The starting design was a 116-residue nanobody modelled against an HPt domain-containing protein from a Marinilabiliales bacterium. Structures and binding changes alike came from computation on predicted interfaces, not from measurement.

Target sequence: MDRQTKIVDLTYLKSMSEGNDELIKEMIDIFKKQIPEFLTEMNSFYEQGKFESLGALAHKAKSSVYIMGMSDLAAKLKDFELLAKKGEKQETYPNYIKEFEKSCAAAIDELDQLFS

Starting nanobody: QVQLQESGGGLVQAGGSLRLSCAASGNVLGIGAGGWYRQAPGKEREFVAGIFPYATVYADSVKGRFTISRDNAKNTVYLQMNSLKPEDTAVYYCAAISVDTDRIYWGQGTQVTVSS

The predicted pose of the binder on its target:
């Protein structure tokens, strides 16, 4: 099934760029550079117990992955954002961060295959 | 539902500066990325600048002259336009992506006219 191999959907990127391939590639580069920064900050806020800040960061990450058409991950980041802003179910936060990292790595692999 | 309102357009002499504002109202909690576009008479709309978490992107024609920024507390995106040229004359539109409604929203536009 084609859904098993598709993690990203470039519809929003193409709309924002008006089909300009060089701009699309620049936006993809921005996404790739954001992921390590998100992960570093998520882990830092988690370790410091700054859960409201962690929730705000999850909100920003949700926006970034949504632009890439990653609807399933965006939905999980929405759940993470809401939990973290309330400080609830703190034992689940590492799993949310791990899923974010894993899904983004897979998305980057897919993007590299499309634009190599 | 999100509503976008541009302001700050007007008539300016070449070499001058203008600052455009794009204020978002309505259900703004889901807004994660924003951008500016422009359309000159008889031409297709073109991308000018975009703002994402941790990054900004500019069209080559405006790099070094225009600066995009965001005030999250006011839900407002700004475009500072310096060293304006007659070629910058256009209707400027802001756009925003809402992850909560799965839609791109457009403002109604603000006219910028640069006279020589």
């Amino acid at each position: 099934m084609d859904r098993q191999t598709k993690i990203v959907d470039l519809t929003y990127l193409k709309s924002m760029s008006e089909g300009n391939d060089e701009l699309i590639k620049e936006m993809i580069d921005i996404f790739k550079k954001q992921i390590p920064e998100f992960l570093t900050e998520m882990n830092s806020f988690y370790e410091q117990g700054k859960f409201e800040s962690l929730g705000a960061l999850a909100h920003k990450a949700k926006s970034s992955v949504y632009i890439m058409g990653m609807s399933d991950l965006a939905a999980k980041l929405k759940d993470f954002e809401l939990l973290a802003k309330k400080g609830e179910k703190q034992e689940t936060y590492p799993n949310y961060i791990k899923e974010f990292e894993k899904s983004c790595a897979a998305a980057i692999d897919e993007l590299d295959q499309l634009f190599s | 539902q999100v509503q976008l309102q541009e302001s700050g357009g007007g008539l300016v002499q070449a070499g001058g500066s203008l600052r455009l504002s794009c204020a978002a109202s309505g259900n703004v909690l889901g807004i994660g990325a924003g951008g500016w576009y422009r359309q000159a008479p008889g031409k297709e709309r073109e991308f000018v600048a975009g703002i994402f978490p941790y990054a900004t992107v500019y069209a080559d024609s405006v790099k070094g002259r225009f600066t995009i920024s965001r005030d999250n507390a006011k839900n407002t995106v700004y475009l500072q336009m310096n060293s304006l040229k007659p070629e910058d004359t256009a209707v400027y539109y802001c756009a925003a992506i809402s992850v909560d409604t799965d839609r791109i929203y457009w403002g109604q536009g603000t006219q910028v006219t640069v006279s020589s």

Numbering is sequential along each chain, not by an antibody scheme. The nanobody lay across a largely helical surface. In CDR1, the L29 backbone hydrogen-bonded to target H59. CDR2 set F52 against target M16, M27, I30 and I67, with A55 and V57 also on I30 and Y54 reaching F38 and E41. CDR3 covered target Y12, M16, S63 and Y66, while framework residues Y37 and F47 met target M16, E18, L23 and M27. Each step below started from the parent sequence, meaning the best design up to that point.

## Step 1: L29Y and V57L

With L29Y and V57L, predicted binding improved. In CDR1, Y29 kept the backbone hydrogen bond to target H59, rested against that residue and added a hydrogen bond to target K85. In CDR2, the longer L57 reached target L23 and M27 as well as E26 and I30. Either gain could have helped, and both swaps were carried forward.

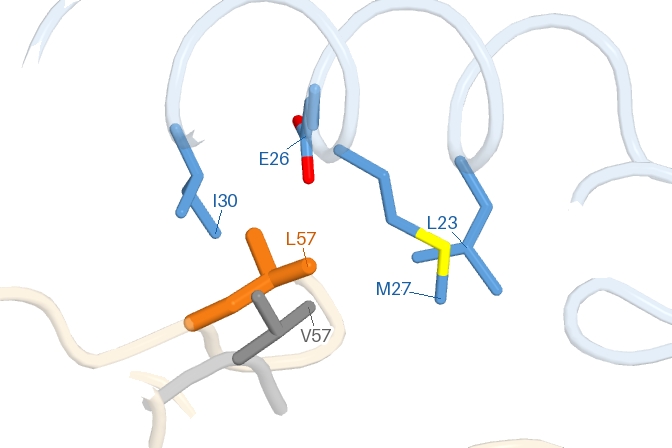
V57L beside target L23, E26, M27 and I30, with the old side chain gray, the new one orange and target residues blue. Here and below, any dashes link polar atoms that lie close in one sampled model; the text follows the consensus of the predictions, so the two can differ.

## Step 2: F52I

The CDR2 swap F52I weakened predicted binding. F52 had lain against target I30, whereas I52 met M16, and neighbouring P53 and Y54 lost contact with target F38 and E37, respectively. A smaller, branched side chain may have supported the loop less well than the ring. F52 was retained.

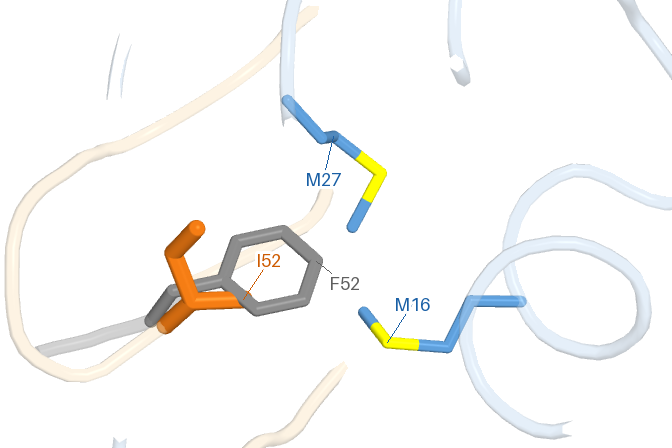
F52I with target M16 and M27, the old binder laid onto the new pose.

## Step 3: Y54L and L57Y

With Y54L and L57Y in CDR2, modelled association deteriorated sharply. Y54 had touched target E37 and F38 and hydrogen-bonded to E41, a bond leucine's side chain cannot make, and tyrosine may have been too bulky for the site of binder L57. The variant could not be placed reliably, so both explanations remained conjecture. The parent sequence stood.

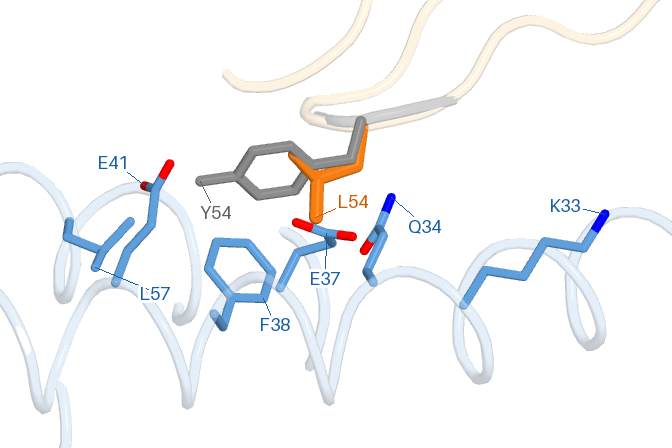
Y54L near target Q34, E37, F38 and E41, the variant laid onto the earlier design's pose.

## Step 4: G30N and D102Y

G30N and D102Y left predicted affinity about where it was. In CDR1, N30 lay against and hydrogen-bonded to target H59, which glycine had only grazed. In CDR3, Y102 kept the contact with target Y66 and added a backbone hydrogen bond to it. Why the extra bonds brought no benefit was unclear, and neither swap was kept.

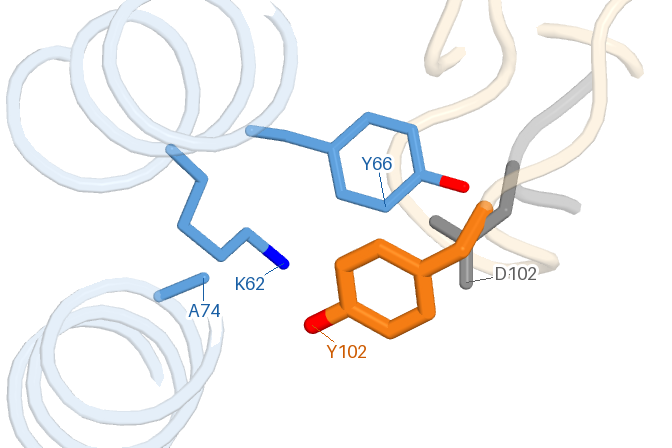
D102Y beside target K62, Y66 and A74.

## Step 5: A55V and L57I

For A55V with L57I, computed binding fell far below that of the parent sequence. Both CDR2 residues had touched target I30, with L57 also covering L23, E26 and M27. Valine and isoleucine branch close to the backbone and may have crowded this helix face, but no dependable pose emerged to show it. Both were discarded.

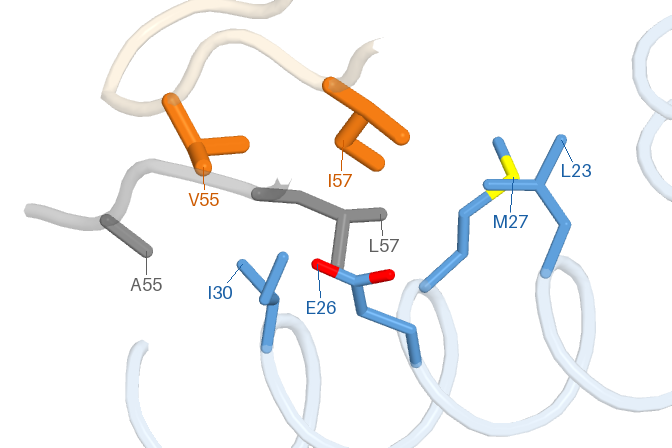
L57I and A55V near target L23, E26, M27 and I30.

## Step 6: I97F and D102S

Predicted engagement of the target by the I97F, D102S variant intensified. In CDR3, I97 had touched target M16 and I67, while F97 lay against M16 and Y12, a sulfur-bearing and aromatic surface that suits a ring. S102 only brushed target Y12 and Y66, giving up aspartate's charge and its closer contact with Y66. The pair was carried forward, its contributions unresolved.

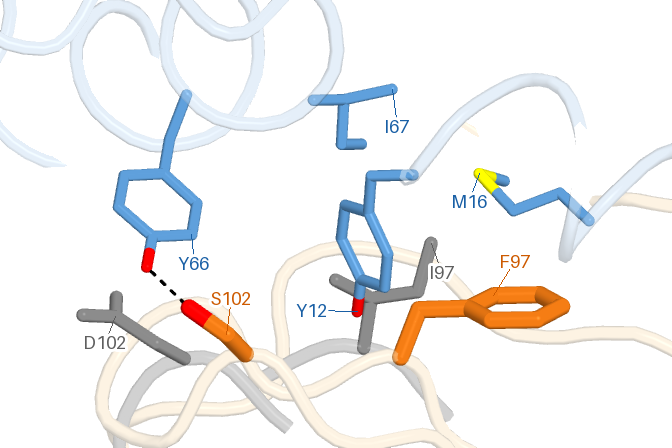
I97F and D102S with target Y12, M16, Y66 and I67.

## Step 7: F97S and V99A

Were the binder to take on F97S and V99A, the predicted result would be a large loss of binding. F97 had covered target Y12 and M16, and V99 had covered S63 and Y66. Shrinking both probably removed much of the nonpolar surface of CDR3, although the variant's position was too uncertain to assign contacts. It was dropped.

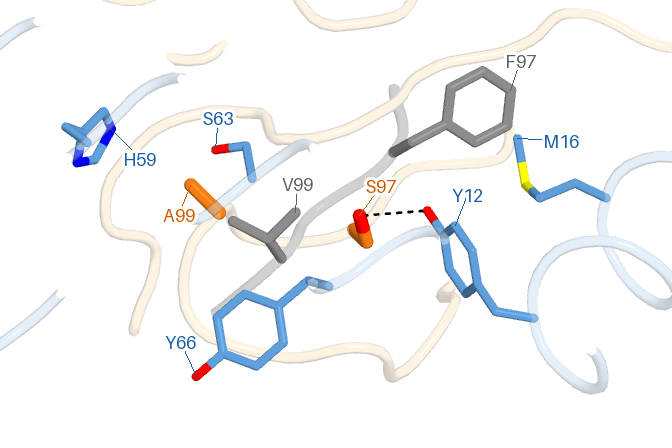
V99A and F97S near target Y12, M16, S63 and Y66.

## Step 8: P53H

The CDR2 swap P53H weakened modelled binding. The P53 backbone had hydrogen-bonded to target Q34, whereas H53 lay against target S63, S64 and I67 and bonded to the S64 backbone. Binder Y54 lost its hydrogen bond to target E41 and met K60. Accommodating the large, polar ring may have cost more than its contacts returned, and proline stayed.

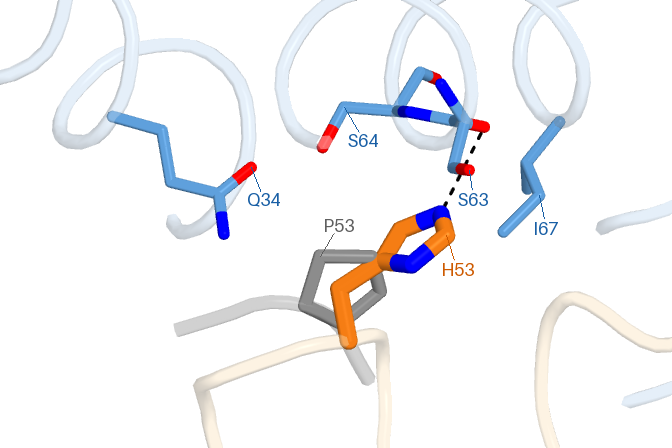
P53H with target Q34, S63, S64 and I67, the old binder laid onto the new pose.

## Step 9: V99T

With V99T, predicted association improved. V99 in CDR3 had touched target S63 and Y66, while T99 touched only S63, so the contacts did not explain the gain. Threonine keeps valine's shape but trades a methyl for a hydroxyl, which may have suited this partly polar spot. T99 entered the parent sequence.

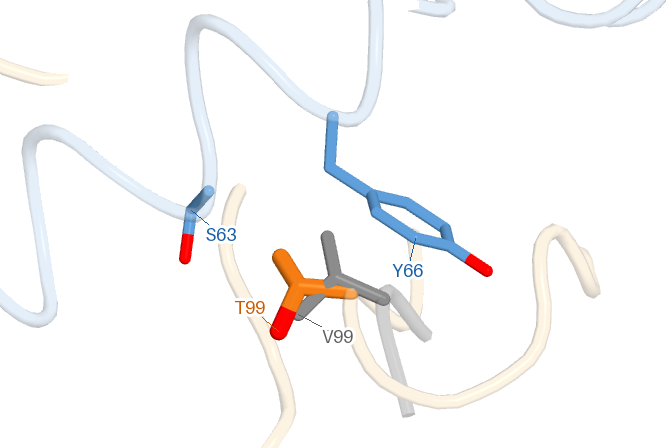
V99T beside target S63 and Y66.

## Step 10: Y29D and I104V

Y29D and I104V greatly weakened predicted affinity. In the parent sequence, Y29 lay against target H59 and hydrogen-bonded to H59, E81 and K85, whereas D29 scarcely reached H59. In CDR3, V104 kept only a faint touch on target S15, where I104 had covered Y12, S15 and M16. Either shortening could have been responsible, and neither was kept.

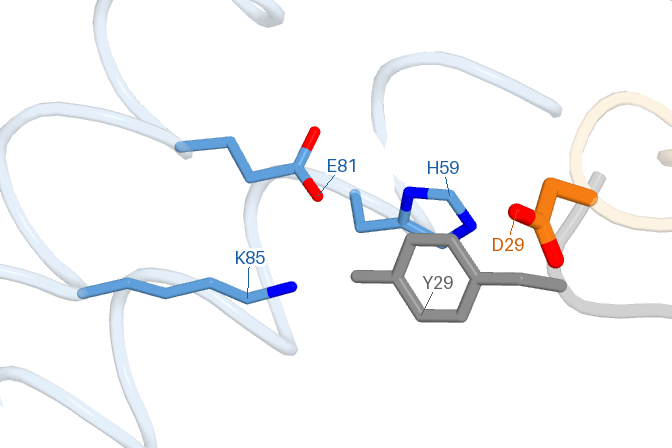
Y29D with target H59, E81 and K85.

## Step 11: F52L and A55I

For F52L with A55I, computed binding deteriorated steeply. F52 had spanned target M16, M27 and I30, whereas L52 met M16 and I67. I55 touched target I30, just as alanine had. The backbone hydrogen bonds from binder Y29 to target H59 and from binder P53 to target Q34 disappeared, suggesting a disturbance beyond CDR2. The parent sequence stood.

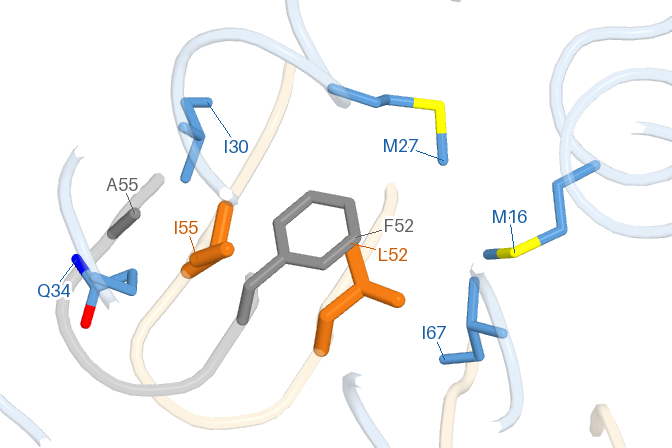
F52L and A55I with target M16, M27, I30, Q34 and I67.

## Step 12: G30D, G32A, Y54D and I104M

Modelled engagement by the G30D, G32A, Y54D, I104M variant increased. D54 gave up tyrosine's contacts with target E37, F38 and E41 for a salt bridge with target K60. In CDR1, the added methyl of A32 settled against target S63 and I67, while D30 only skimmed H59 and K62. M104 kept just target M16, and binder F97 gained Y66 and I67. The charge pair and closer fit were plausible contributors, but no swap was isolated. All were carried forward.

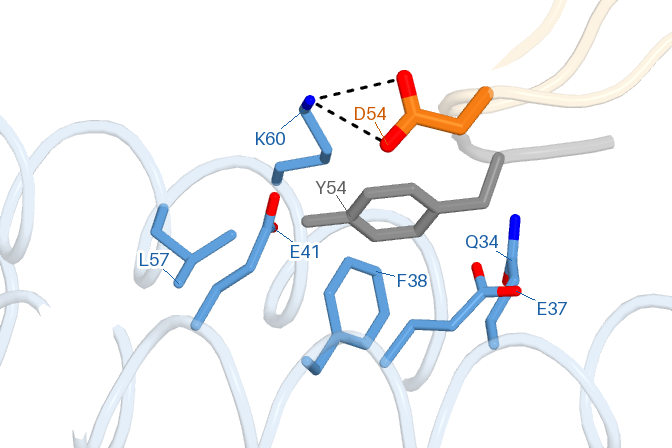
Y54D among target Q34, E37, F38, E41 and K60.

## Step 13: A33V

Were the binder to take on A33V, the predicted result would be essentially no change in binding. In CDR1, V33 pressed against target M16 and I67, which alanine had only grazed, but binder F97 lost I67. The larger side chain seemed to redistribute contact more than add to it, and A33 remained.

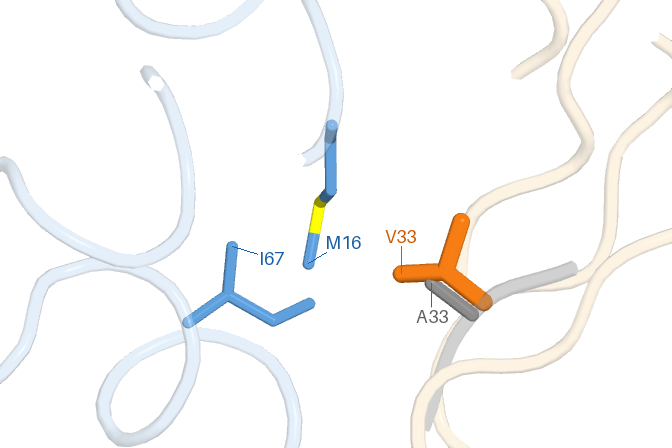
A33V beside target M16 and I67.

## Step 14: F97M

The CDR3 swap F97M weakened predicted binding. M97 touched the same target residues as F97, namely Y12, M16, Y66 and I67, so the contacts alone gave no explanation. A flat, rigid ring may have fitted near the target's tyrosines better than a flexible chain. F97 was retained.

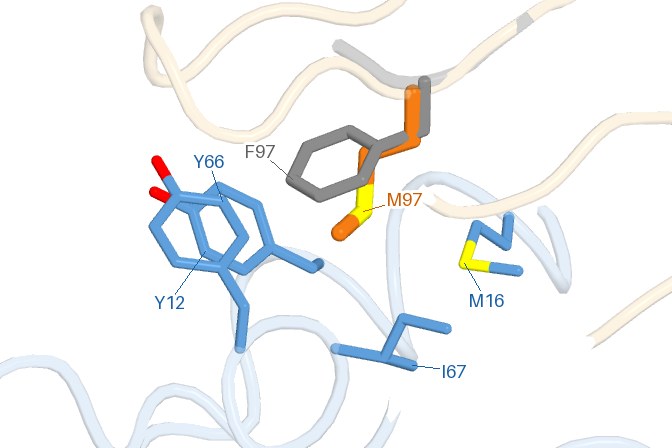
F97M with target Y12, M16, Y66 and I67.

## Step 15: Y29S and T99V

With Y29S and T99V, modelled association deteriorated markedly. S29 made no lasting contact where Y29 had bonded to target H59, E81 and K85. V99 still touched target Y66 but lacked the backbone hydrogen bond that T99 made in this parent sequence, and binder S102 also lost its bond to Y66. Both loops had shed polar contacts, and the variant was dropped.

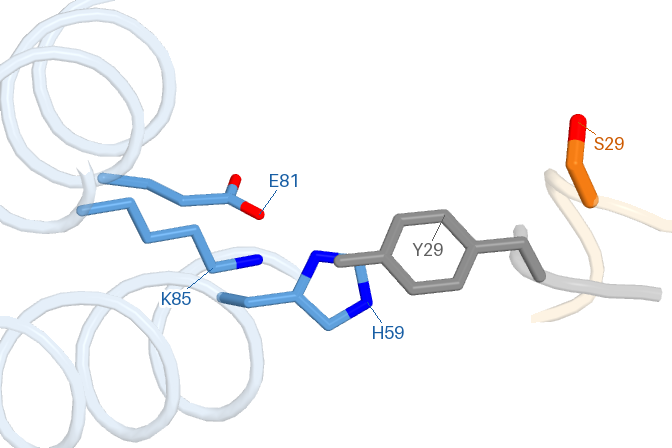
Y29S near target H59, E81 and K85.

## Step 16: P53V

P53V improved predicted affinity. Proline had touched target K60, and valine extended that contact to S63 and S64. The backbone hydrogen bond to target Q34 passed from binder position 53 to F52. Compact, nonpolar valine may have fitted where histidine had been too large or polar. It was carried forward, even though binder D60 now sat near the like-charged target E26.

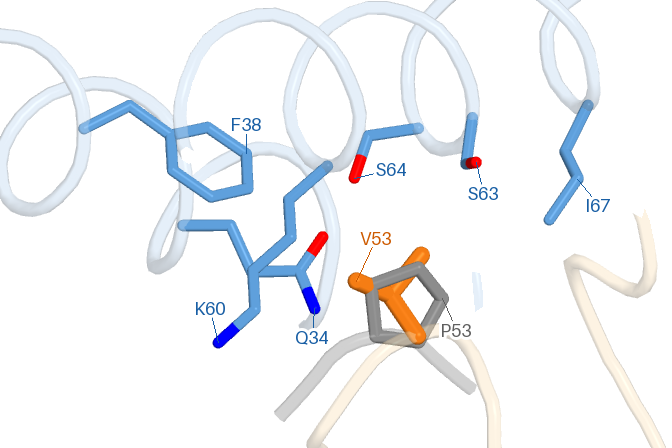
P53V with target Q34, K60, S63 and S64.

## Step 17: Y29S and S102G

For Y29S with S102G, computed binding fell below that of the parent sequence. S29 made only glancing contact with target H59 and lacked tyrosine's bonds to H59, E81 and K85. G102 hardly reached target Y12 and Y66, whereas S102 had touched both and hydrogen-bonded to Y66. Either loss could have mattered, and neither swap was kept.

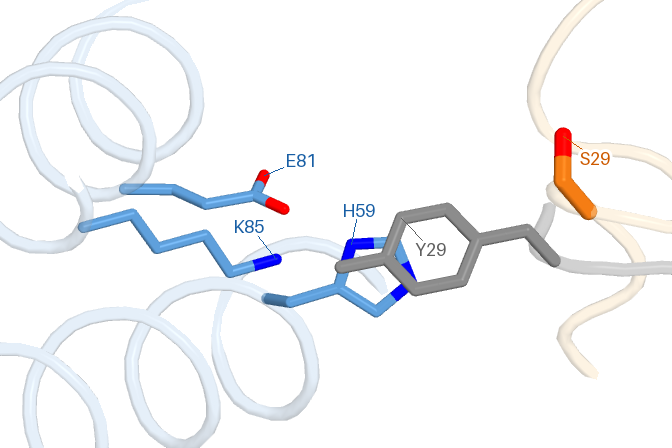
Y29S beside target H59, E81 and K85.

## Step 18: Y29F, A32V, F52M and D54T

Predicted engagement by the Y29F, A32V, F52M, D54T variant waned sharply. F29, lacking tyrosine's hydroxyl, held no stable contact with the target. M52 kept target M27 but lost M16 and the backbone bond to Q34. T54 traded the salt bridge with target K60 for a hydrogen bond to Q34, while V32 touched target S63 and I67 as alanine had. The loss could not be assigned to one swap, and the parent sequence stood.

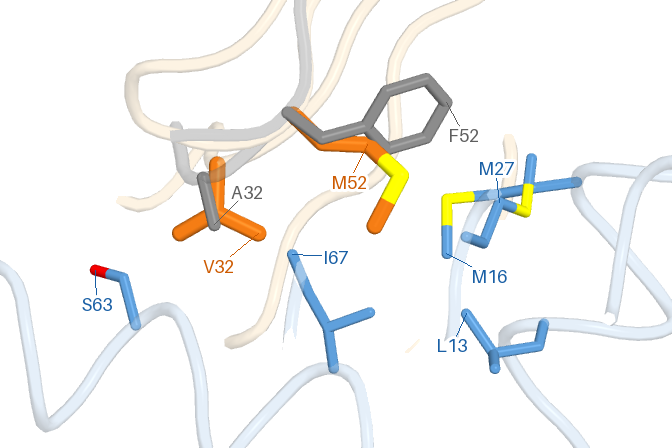
F52M and A32V with target M16, M27, S63 and I67.

## The resulting design

The best design was the one from step 16, which had a confidently modelled interface and was predicted to bind far better than the start. It carried L29Y, G30D, G32A, P53V, Y54D, V57L, I97F, V99T, D102S and I104M.

Final nanobody: QVQLQESGGGLVQAGGSLRLSCAASGNVYDIAAGGWYRQAPGKEREFVAGIFVDATLYADSVKGRFTISRDNAKNTVYLQMNSLKPEDTAVYYCAAFSTDTSRMYWGQGTQVTVSS

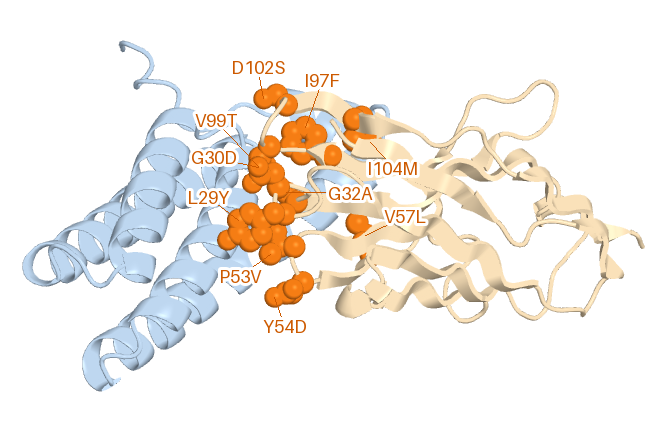
The whole final complex, with the target pale blue, the binder pale orange and side chains that differ from the start as orange spheres.

The predictions favored aromatic rings on the target's nonpolar surface, with binder F97 against Y12, M16, Y66 and I67, and binder F52 against M16 and M27. Beside these, they favored compact V53 against target K60, S63 and S64, and small hydroxyl-bearing T99 near target Y66. Single swaps supported each of these choices.

Evidence from combined swaps favored a tyrosine at binder position 29, long and polar enough to reach target H59, E81 and K85, and an aspartate at 54 to pair with target K60. It also pointed to leucine at 57 along target L23, E26, M27 and I30, alanine at 32 and 55, and serine at 102.

The predictions disfavored replacing the rings at binder positions 52 and 97 or placing histidine at 53. Variants that lost Y29, replaced L57 or put a branched side chain at 55 also fared worse, though always alongside other swaps. Added contacts at binder positions 30, 33 and 102 did not in themselves bring a predicted gain.